Interviewer: The target is a DUF2188 domain-containing protein from an unclassified Dyella: MLIIDIPFAPDRGAHWTIAIGRERRRSFASRQDAIQFAADEAERIQRIENRSVVINIEGADGLWRPFRTSLESIT

The starting binder is a nanobody, numbered sequentially along its chain: QVQLQESGGGLVQAGGSLRLSCAASGGDFGPSLMAWFRQAPGKAREFAAGINVIDGGTDYEDSVKGRFTISRDNAKNTMYLQMNSLKPEDTAVYYCAARVKLRLRVVRTESGYGYWGKGTQVTVSS

A model of the two together, with the target as the first chain:
Amino acid sequence: MLIIDIPFAPDRGAHWTIAIGRERRRSFASRQDAIQFAADEAERIQRIENRSVVINIEGADGLWRPFRTSLESIT
Amino acid sequence: QVQLQESGGGLVQAGGSLRLSCAASGGDFGPSLMAWFRQAPGKAREFAAGINVIDGGTDYEDSVKGRFTISRDNAKNTMYLQMNSLKPEDTAVYYCAARVKLRLRVVRTESGYGYWGKGTQVTVSS
């Protein structure tokens, strides 16, 4: 299972940096773009690598919530 | 998986207000989108308002815009619909709907939502 974490606030450079595994990092000028990229990558990884992906997103309330792009990866 | 329970429906005179609530529970993953649909007597069920749980983005059907406000209390896992300036045309069964698969843009079609409440009746008298 792969976890992609997306914080609510940007880093010091006013960007949202996400890590996909240990080797891939991408930075975005908006949180919405980071979330959309994570969703697209989750779809690709689940389809191509047959791996479950959870996208863990911090809300404005400070609580982290898990999301997924496929219901089948959970059963 | 996810269970939805509506409340707050009732009878109100035209010009009045009601607040609907929808409590979400269960499931390993909560919804990414929540919405209210409504079905007037003899009509198809139609989108009224929706909210993105993640960024709070909202969308409204034109006939309710400016009168209805959708909101969410993340701590209680509860969505609300504040309905002001109610009209007899707003008489309908109101359904809470939820989408668990991650999506950022509110969806206006029933097929975008996998989980549904049983509905709550709103009746607006003239």
């Amino acid at each position: 299972m792969l976890i992609i974490d997306i914080p609510f606030a940007p880093d010091r450079g006013a960007h949202w940096t996400i890590a996909i595994g240990r080797e891939r990092r991408r930075s975005f000028a908006s949180r919405q773009d980071a979330i959309q990229f994570a969703a697209d990558e989750a779809e690709r990884i689940q389809r191509i690598e047959n791996r479950s992906v959870v996208i863990n997103i911090e809300g404005a309330d400070g609580l982290w919530r898990p999301f997924r792009t496929s219901l089948e990866s959970i059963t | 998986q996810v269970q939805l329970q509506e409340s707050g429906g009732g009878l109100v005179q035209a010009g009045g207000s009601l607040r609907l609530s929808c409590a979400a529970s269960g499931g390993d993953f909560g919804p990414s989108l929540m919405a209210w649909f409504r079905q007037a007597p003899g009509k198809a069920r139609e989108f009224a308002a929706g909210i993105n749980v993640i960024d709070g983005g909202t969308d409204y059907e034109d006939s309710v815009k400016g009168r209805f406000t959708i909101s969410r209390d993340n701590a209680k896992n509860t969505m609300y619909l504040q309905m002001n300036s109610l009209k007899p045309e707003d008489t309908a069964v109101y359904y809470c709907a939820a989408r668990v698969k991650l999506r950022l843009r509110v969806v206006r079609t029933e097929s975008g939502y996998g989980y549904w409440g049983k509905g709550t009746q709103v009746t607006v008298s003239s």

Where do they meet?

Designer: The site spans a target helix bearing Gln32, Ile35, Gln36 and Ala39, strand residues including Val54, Ile55, Ile57, Pro66 and Phe67, and the loop from Arg68 to Leu71. All structures and binding effects here are computed predictions, not experimental findings. Each step mutates the parent, the best binder so far.

Interviewer: What about Ile54 to Tyr with Leu102 to Ala?

Designer: Ile54, in CDR2, touches target Ile57 and Phe67. Leu102, in CDR3, sits against target Ile35, Ala39, Ile55 and Phe67, with a backbone hydrogen bond to Arg68. The pair is predicted to be strongly deleterious. No reliable pose emerges; alanine may leave a hydrophobic pocket empty, or tyrosine may crowd its neighbors.

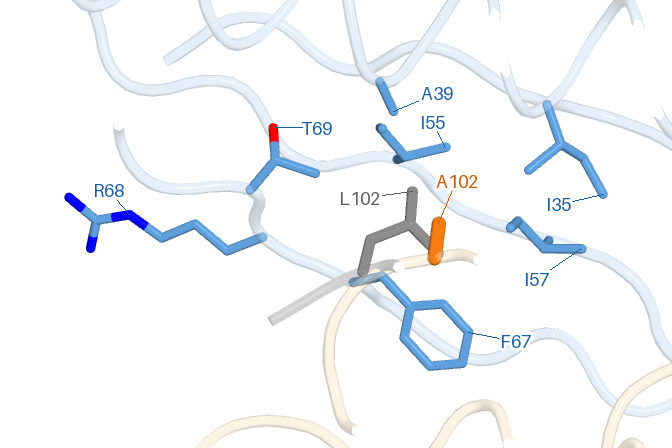
Leu102 to Ala near target Ile35, Ile55 and Phe67, with the old side chain gray, the new one orange and target residues blue. Each close-up shows one of several predicted models, with close polar atoms joined by dashes; the text follows the consensus of the predictions, so the two can differ.

Interviewer: And Asp55 to Tyr with Leu104 to Ile?

Designer: Asp55 has no steady contact, while Leu104 lies along target Gln32, Ile35 and Gln36. Predicted affinity is lower. Tyr55 reaches target Gln32 and Ile104 keeps leucine's partners, so the contacts leave the loss unexplained.

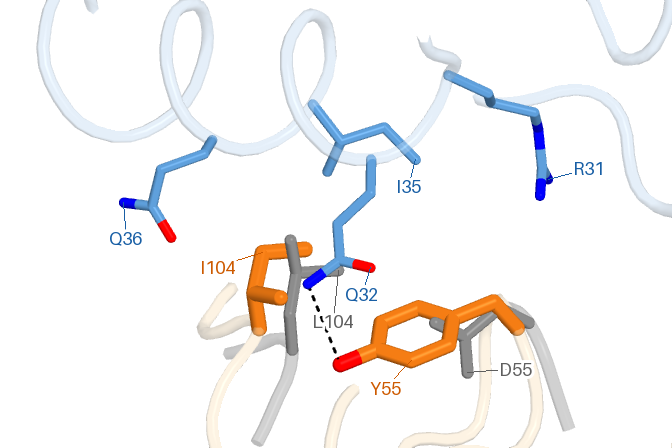
Leu104 to Ile and Asp55 to Tyr near target Gln32, Ile35 and Gln36.

Interviewer: How does Asp55 to Leu fare with Lys101 to Trp?

Designer: Asp55 lacks a stable partner, and Lys101, in CDR3, touches target Thr69 and Leu71. This step is predicted to boost binding, so both mutations enter the parent. Leu55 meets target Gln32, and Trp101 covers the loop from Arg68 to Leu71. Broader nonpolar packing probably helps, though either mutation could be responsible.

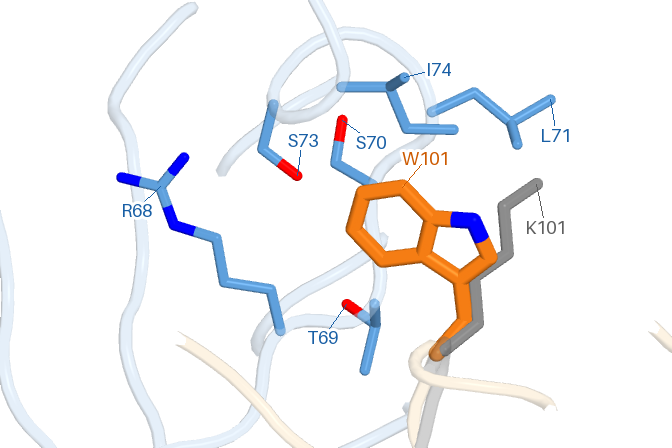
Lys101 to Trp beside target Arg68, Thr69, Ser70 and Leu71.

Interviewer: What follows from Gly30 to Gln and Trp101 to Arg?

Designer: Gly30, in CDR1, makes a backbone hydrogen bond with target Pro66, and Trp101 covers the loop. The change is computed to be unfavorable. Gln30 keeps that bond and reaches target Arg65 and Phe67. Arg101 forms a salt bridge with target Glu43 and a hydrogen bond to Thr69's backbone, but leaves Arg68. Such exposed polar bonds may not repay lost packing, since water competes for them.

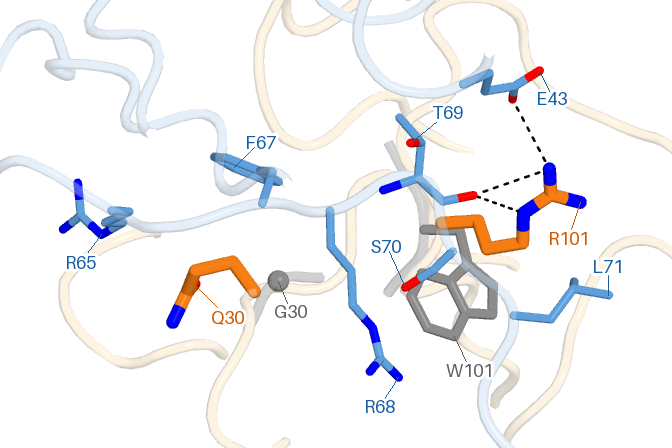
Trp101 to Arg and Gly30 to Gln near target Glu43, Arg65, Phe67 and Thr69.

Interviewer: Suppose we take Gly30 to Tyr and Pro31 to Glu.

Designer: Gly30 bonds to the backbone of target Pro66, and Pro31 only grazes Phe67. Predicted affinity is much lower. Tyr30 keeps the bond and lies against target Arg65, Pro66 and Phe67, while Glu31 remains peripheral. The contacts don't explain this; replacing glycine and proline may disturb CDR1's shape.

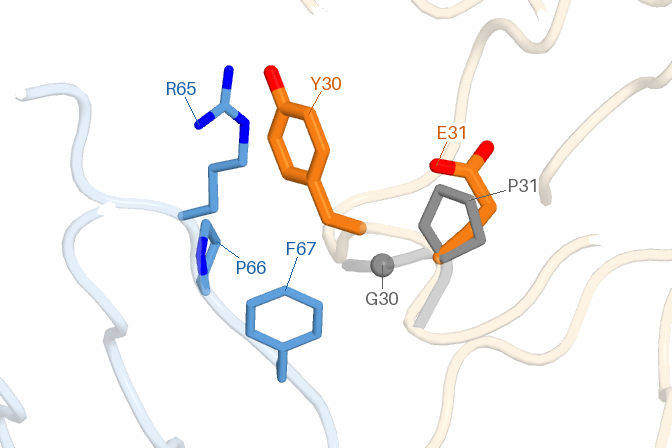
Gly30 to Tyr and Pro31 to Glu beside target Arg65, Pro66 and Phe67.

Interviewer: What about Trp101 to Phe with Leu104 to Arg?

Designer: Trp101 spans target Arg68 to Leu71, and Leu104 now touches target Ile35 and Gln36. The combination is predicted to diminish binding sharply, and the binder has no dependable placement. A charge beside hydrophobic target Ile35 is a plausible cause, though the phenylalanine could contribute.

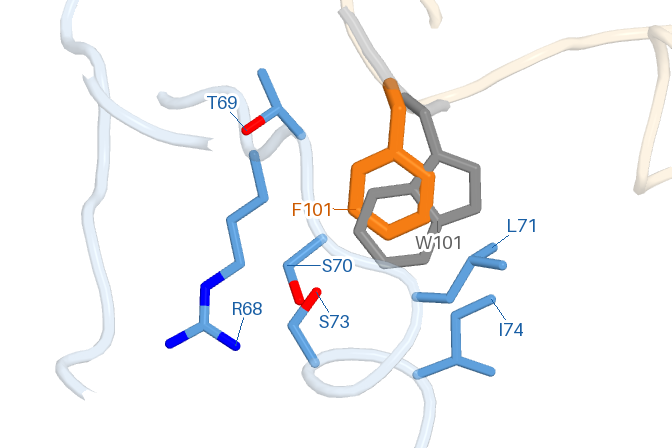
Trp101 to Phe, overlaid on the parent's pose, near target Arg68 to Leu71.

Interviewer: And Ser32 to Glu with Ile54 to Glu?

Designer: Both binder residues touch target Phe67, and Ile54 also meets Ile57. This is computed to be highly unfavorable, with no credible pose. Carboxylates are costly to strip of water, and this hydrophobic patch probably offers little compensation.

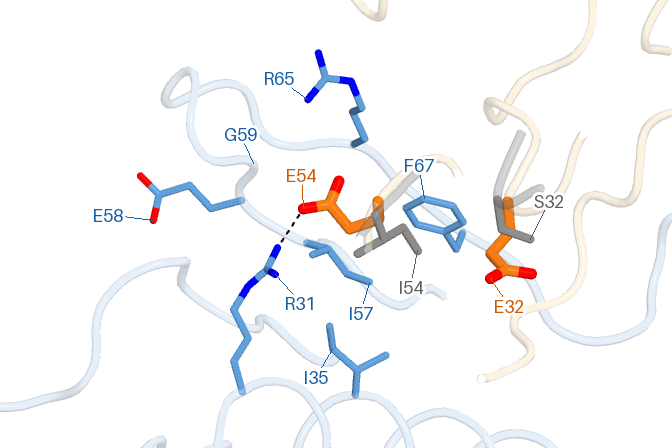
Ile54 to Glu and Ser32 to Glu near target Ile57 and Phe67.

Interviewer: What happens with Gly30 to Tyr and Trp101 to Leu?

Designer: Gly30 has its backbone bond to target Pro66, and Trp101 rests on the loop. The step is predicted to be deleterious. Tyr30 retains the bond and adds target Arg65 and Phe67. Leu101 touches target Arg68, Ser70 and Leu71 but misses Thr69, and binder Leu102 loses target Ile35. Either mutation might shift CDR3.

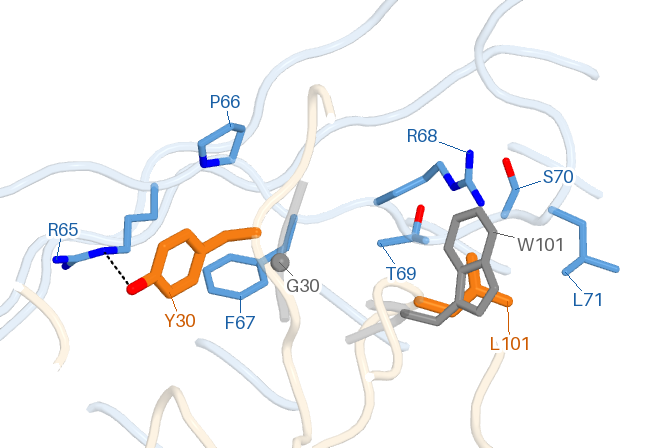
Trp101 to Leu and Gly30 to Tyr along target Arg65 to Leu71.

Interviewer: Consider Asp28 to Phe with Phe29 to Val.

Designer: In CDR1, Asp28 brushes target Pro66, while Phe29 lies across target Val54, Pro66, Phe67 and Arg68. Predicted affinity falls steeply. Phe28 finds no lasting partner and Val29 keeps only target Pro66, suggesting valine is too small to replace the ring.

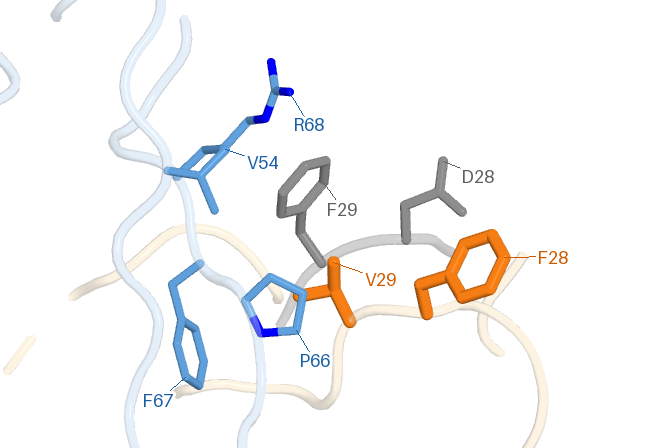
Phe29 to Val and Asp28 to Phe near target Val54, Pro66, Phe67 and Arg68.

Interviewer: How about Gly57 to Arg with Trp101 to Leu?

Designer: Gly57, in CDR2, has no steady contact, and Trp101 covers target Arg68 to Leu71. The pair is predicted to be beneficial, and both mutations carry forward. Arg57 hydrogen-bonds to target Gln32, while Leu101 keeps all of tryptophan's partners. The arginine's long reach may supply the gain, but neither mutation appears alone. Leu101 also features in a losing pair, so its company seems to matter.

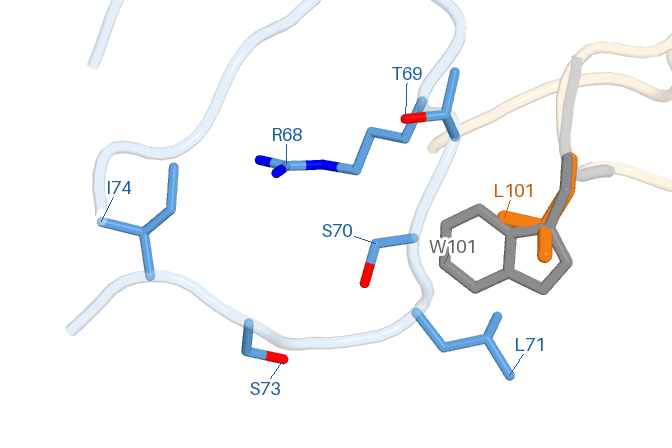
Trp101 to Leu beside target Arg68, Thr69, Ser70 and Leu71.

Interviewer: From that parent, what do Phe29 to Ile and Ile54 to Ala do?

Designer: Phe29 covers target Val54 and Pro66 to Arg68. Ile54 touches target Ile57 and Phe67, and now has a backbone hydrogen bond to Arg31. Together they are predicted to diminish binding. Ile29 keeps only target Pro66 and Arg68, and Ala54 loses Ile57. Binder Leu102 leaves target Ile35, Ala39 and Ile55, and binder Arg72 nears the like-charged target Arg65. Smaller side chains seem to unsettle the wider interface.

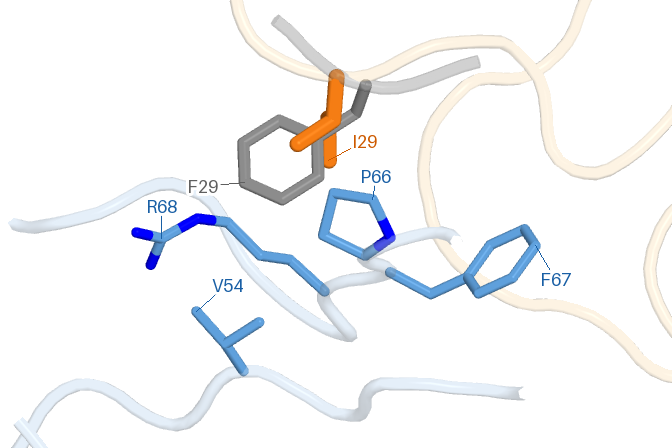
Phe29 to Ile near target Val54, Pro66, Phe67 and Arg68.

Interviewer: And Phe29 to Leu with Leu102 to Ile?

Designer: Phe29 rests on the target strands and Arg68, and Leu102 fills the pocket between helix and strands. Predicted affinity is lower. Leu29 retains only target Arg68, while Ile102 trades target Ile35 for Arg68 and Thr69 packing. Other binder residues gain helix contacts, but Arg57 loses its hydrogen bond and Leu101 leaves target Thr69. Shape appears to matter as well as hydrophobicity.

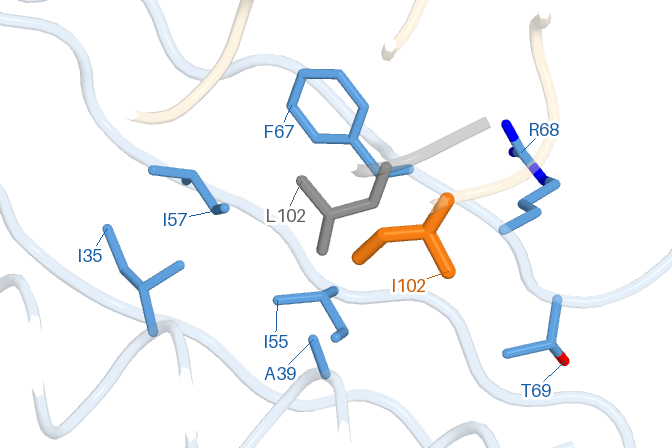
Leu102 to Ile among target Ile35, Ala39, Ile55, Phe67 and Arg68.

Interviewer: What about Val100 to Glu and Leu101 to Ile?

Designer: Val100 skims target Phe67 and Arg68, and Leu101 spans the loop. This is computed to be unfavorable. Glu100 gains a salt bridge with target Arg68, but Ile101 touches only that arginine, and binder Leu102 loses target Ile35. Isoleucine branches nearer the backbone, which may limit its reach along the loop.

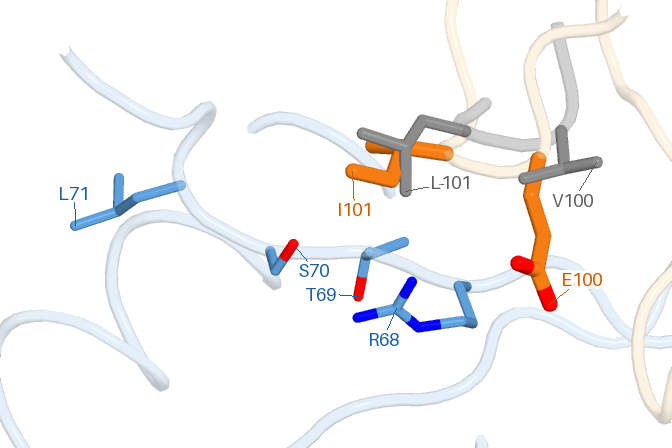
Leu101 to Ile and Val100 to Glu near target Arg68 to Leu71.

Interviewer: How does Gly30 to Tyr fare with Leu55 to Gln?

Designer: In this parent Gly30 just brushes target Phe67, and Leu55 touches target Gln32. The mutations are predicted to be deleterious. Tyr30 meets target Arg65 and Phe67 and bonds to Pro66's backbone; Gln55 hydrogen-bonds to target Gln32 and touches Ile35. Despite further gains nearby, binder Phe29 loses target Phe67, Arg57 its hydrogen bond, and Leu101 target Thr69. The new contacts may displace more useful ones.

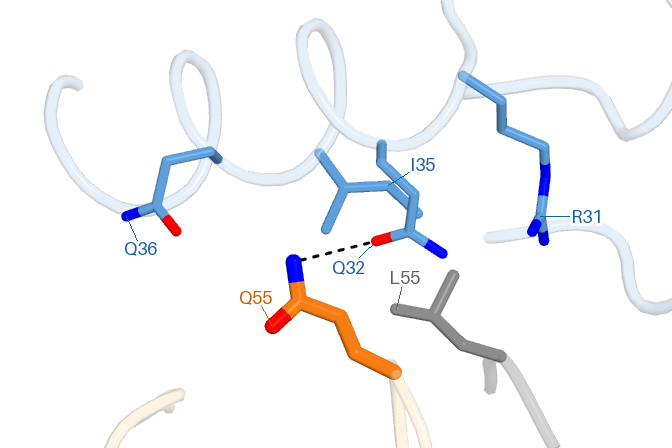
Leu55 to Gln near target Gln32 and Ile35.

Interviewer: Suppose we take Phe29 to Glu and Leu101 to Arg.

Designer: Phe29 covers target Val54 and Pro66 to Arg68, and Leu101 covers Arg68 to Leu71. Predicted affinity is far lower. Glu29 has only a salt bridge with target Arg68. Arg101 bonds to target Thr69's backbone and touches Ser70, but leaves Arg68 and Leu71. Again, polar bonds seem a poor exchange for nonpolar packing.

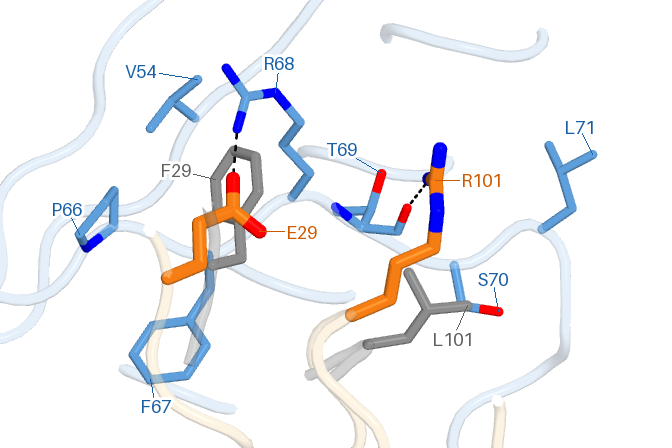
Leu101 to Arg and Phe29 to Glu near target Val54, Arg68, Thr69 and Leu71.

Interviewer: And Ile54 to Thr with Leu102 to Pro?

Designer: Ile54 touches target Ile57 and Phe67, and Leu102 occupies the pocket, its backbone bonded to target Arg68. The step is computed to be very unfavorable, and no trustworthy pose results. Proline lacks a backbone NH and could break that pairing, while threonine offers less hydrophobic surface.

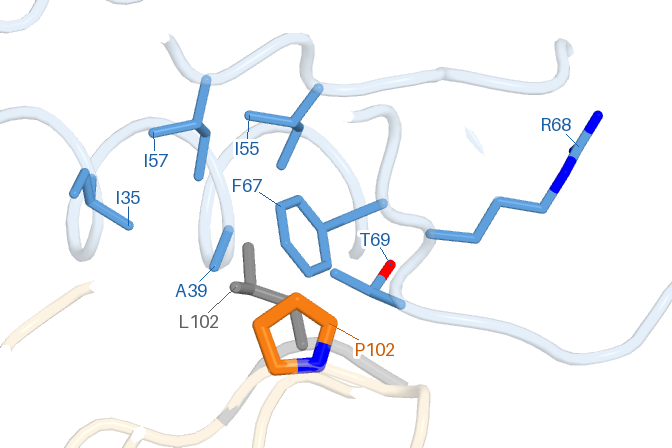
Leu102 to Pro, overlaid on the parent's pose, near target Ile35, Phe67 and Arg68.

Interviewer: What about Phe29 to Asn with Leu104 to Phe?

Designer: Phe29 lies on the target strands and Arg68, and Leu104 on target Ile35 and Gln36. These mutations are predicted to diminish binding greatly, leaving the pose uncertain. Asparagine probably cannot replace the ring's packing, and phenylalanine may fit the helix poorly.

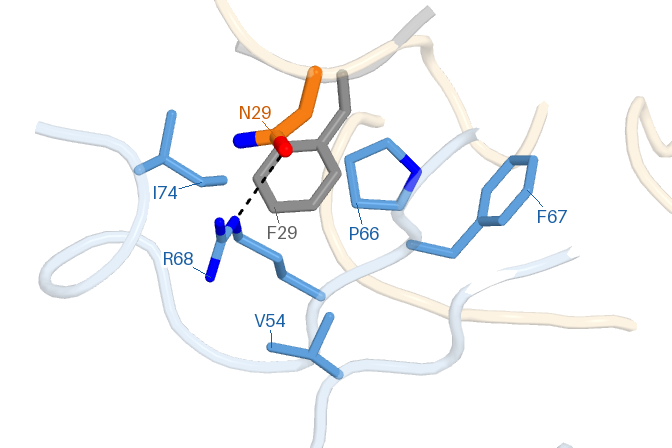
Phe29 to Asn near target Val54, Pro66, Phe67 and Arg68.

Interviewer: Which design comes out best overall?

Designer: The one carrying Asp55 to Leu, Gly57 to Arg and Lys101 to Leu. Its predicted affinity is higher than the start's, with moderate confidence in the interface. Its sequence is: QVQLQESGGGLVQAGGSLRLSCAASGGDFGPSLMAWFRQAPGKAREFAAGINVILGRTDYEDSVKGRFTISRDNAKNTMYLQMNSLKPEDTAVYYCAARVLLRLRVVRTESGYGYWGKGTQVTVSS

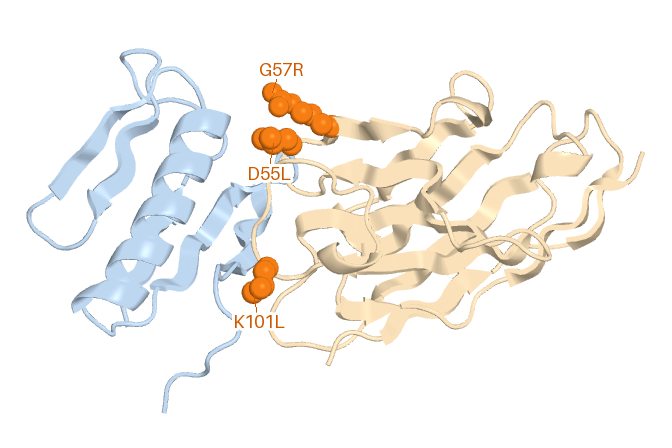
The final complex, target pale blue and binder pale orange, with side chains that differ from the start as orange spheres.

Interviewer: What does this target want from a binder?

Designer: Mutations always come in pairs here, so single-position preferences are inferences. The predictions favor hydrophobic packing around target Phe67: the binder's aromatic Phe29, small Ser32, aliphatic Ile54 and pocket-filling Leu102, its backbone paired with target Arg68. They favor leucine or tryptophan at binder position 101 along the target loop, Leu104 on the helix, and Leu55 with hydrogen-bonding Arg57 beside target Gln32.

They disfavor shrinking or charging the hydrophobic anchors, replacing binder Gly30 with something bulky, swapping the CDR3 leucines for isoleucine, and trading packing for salt bridges.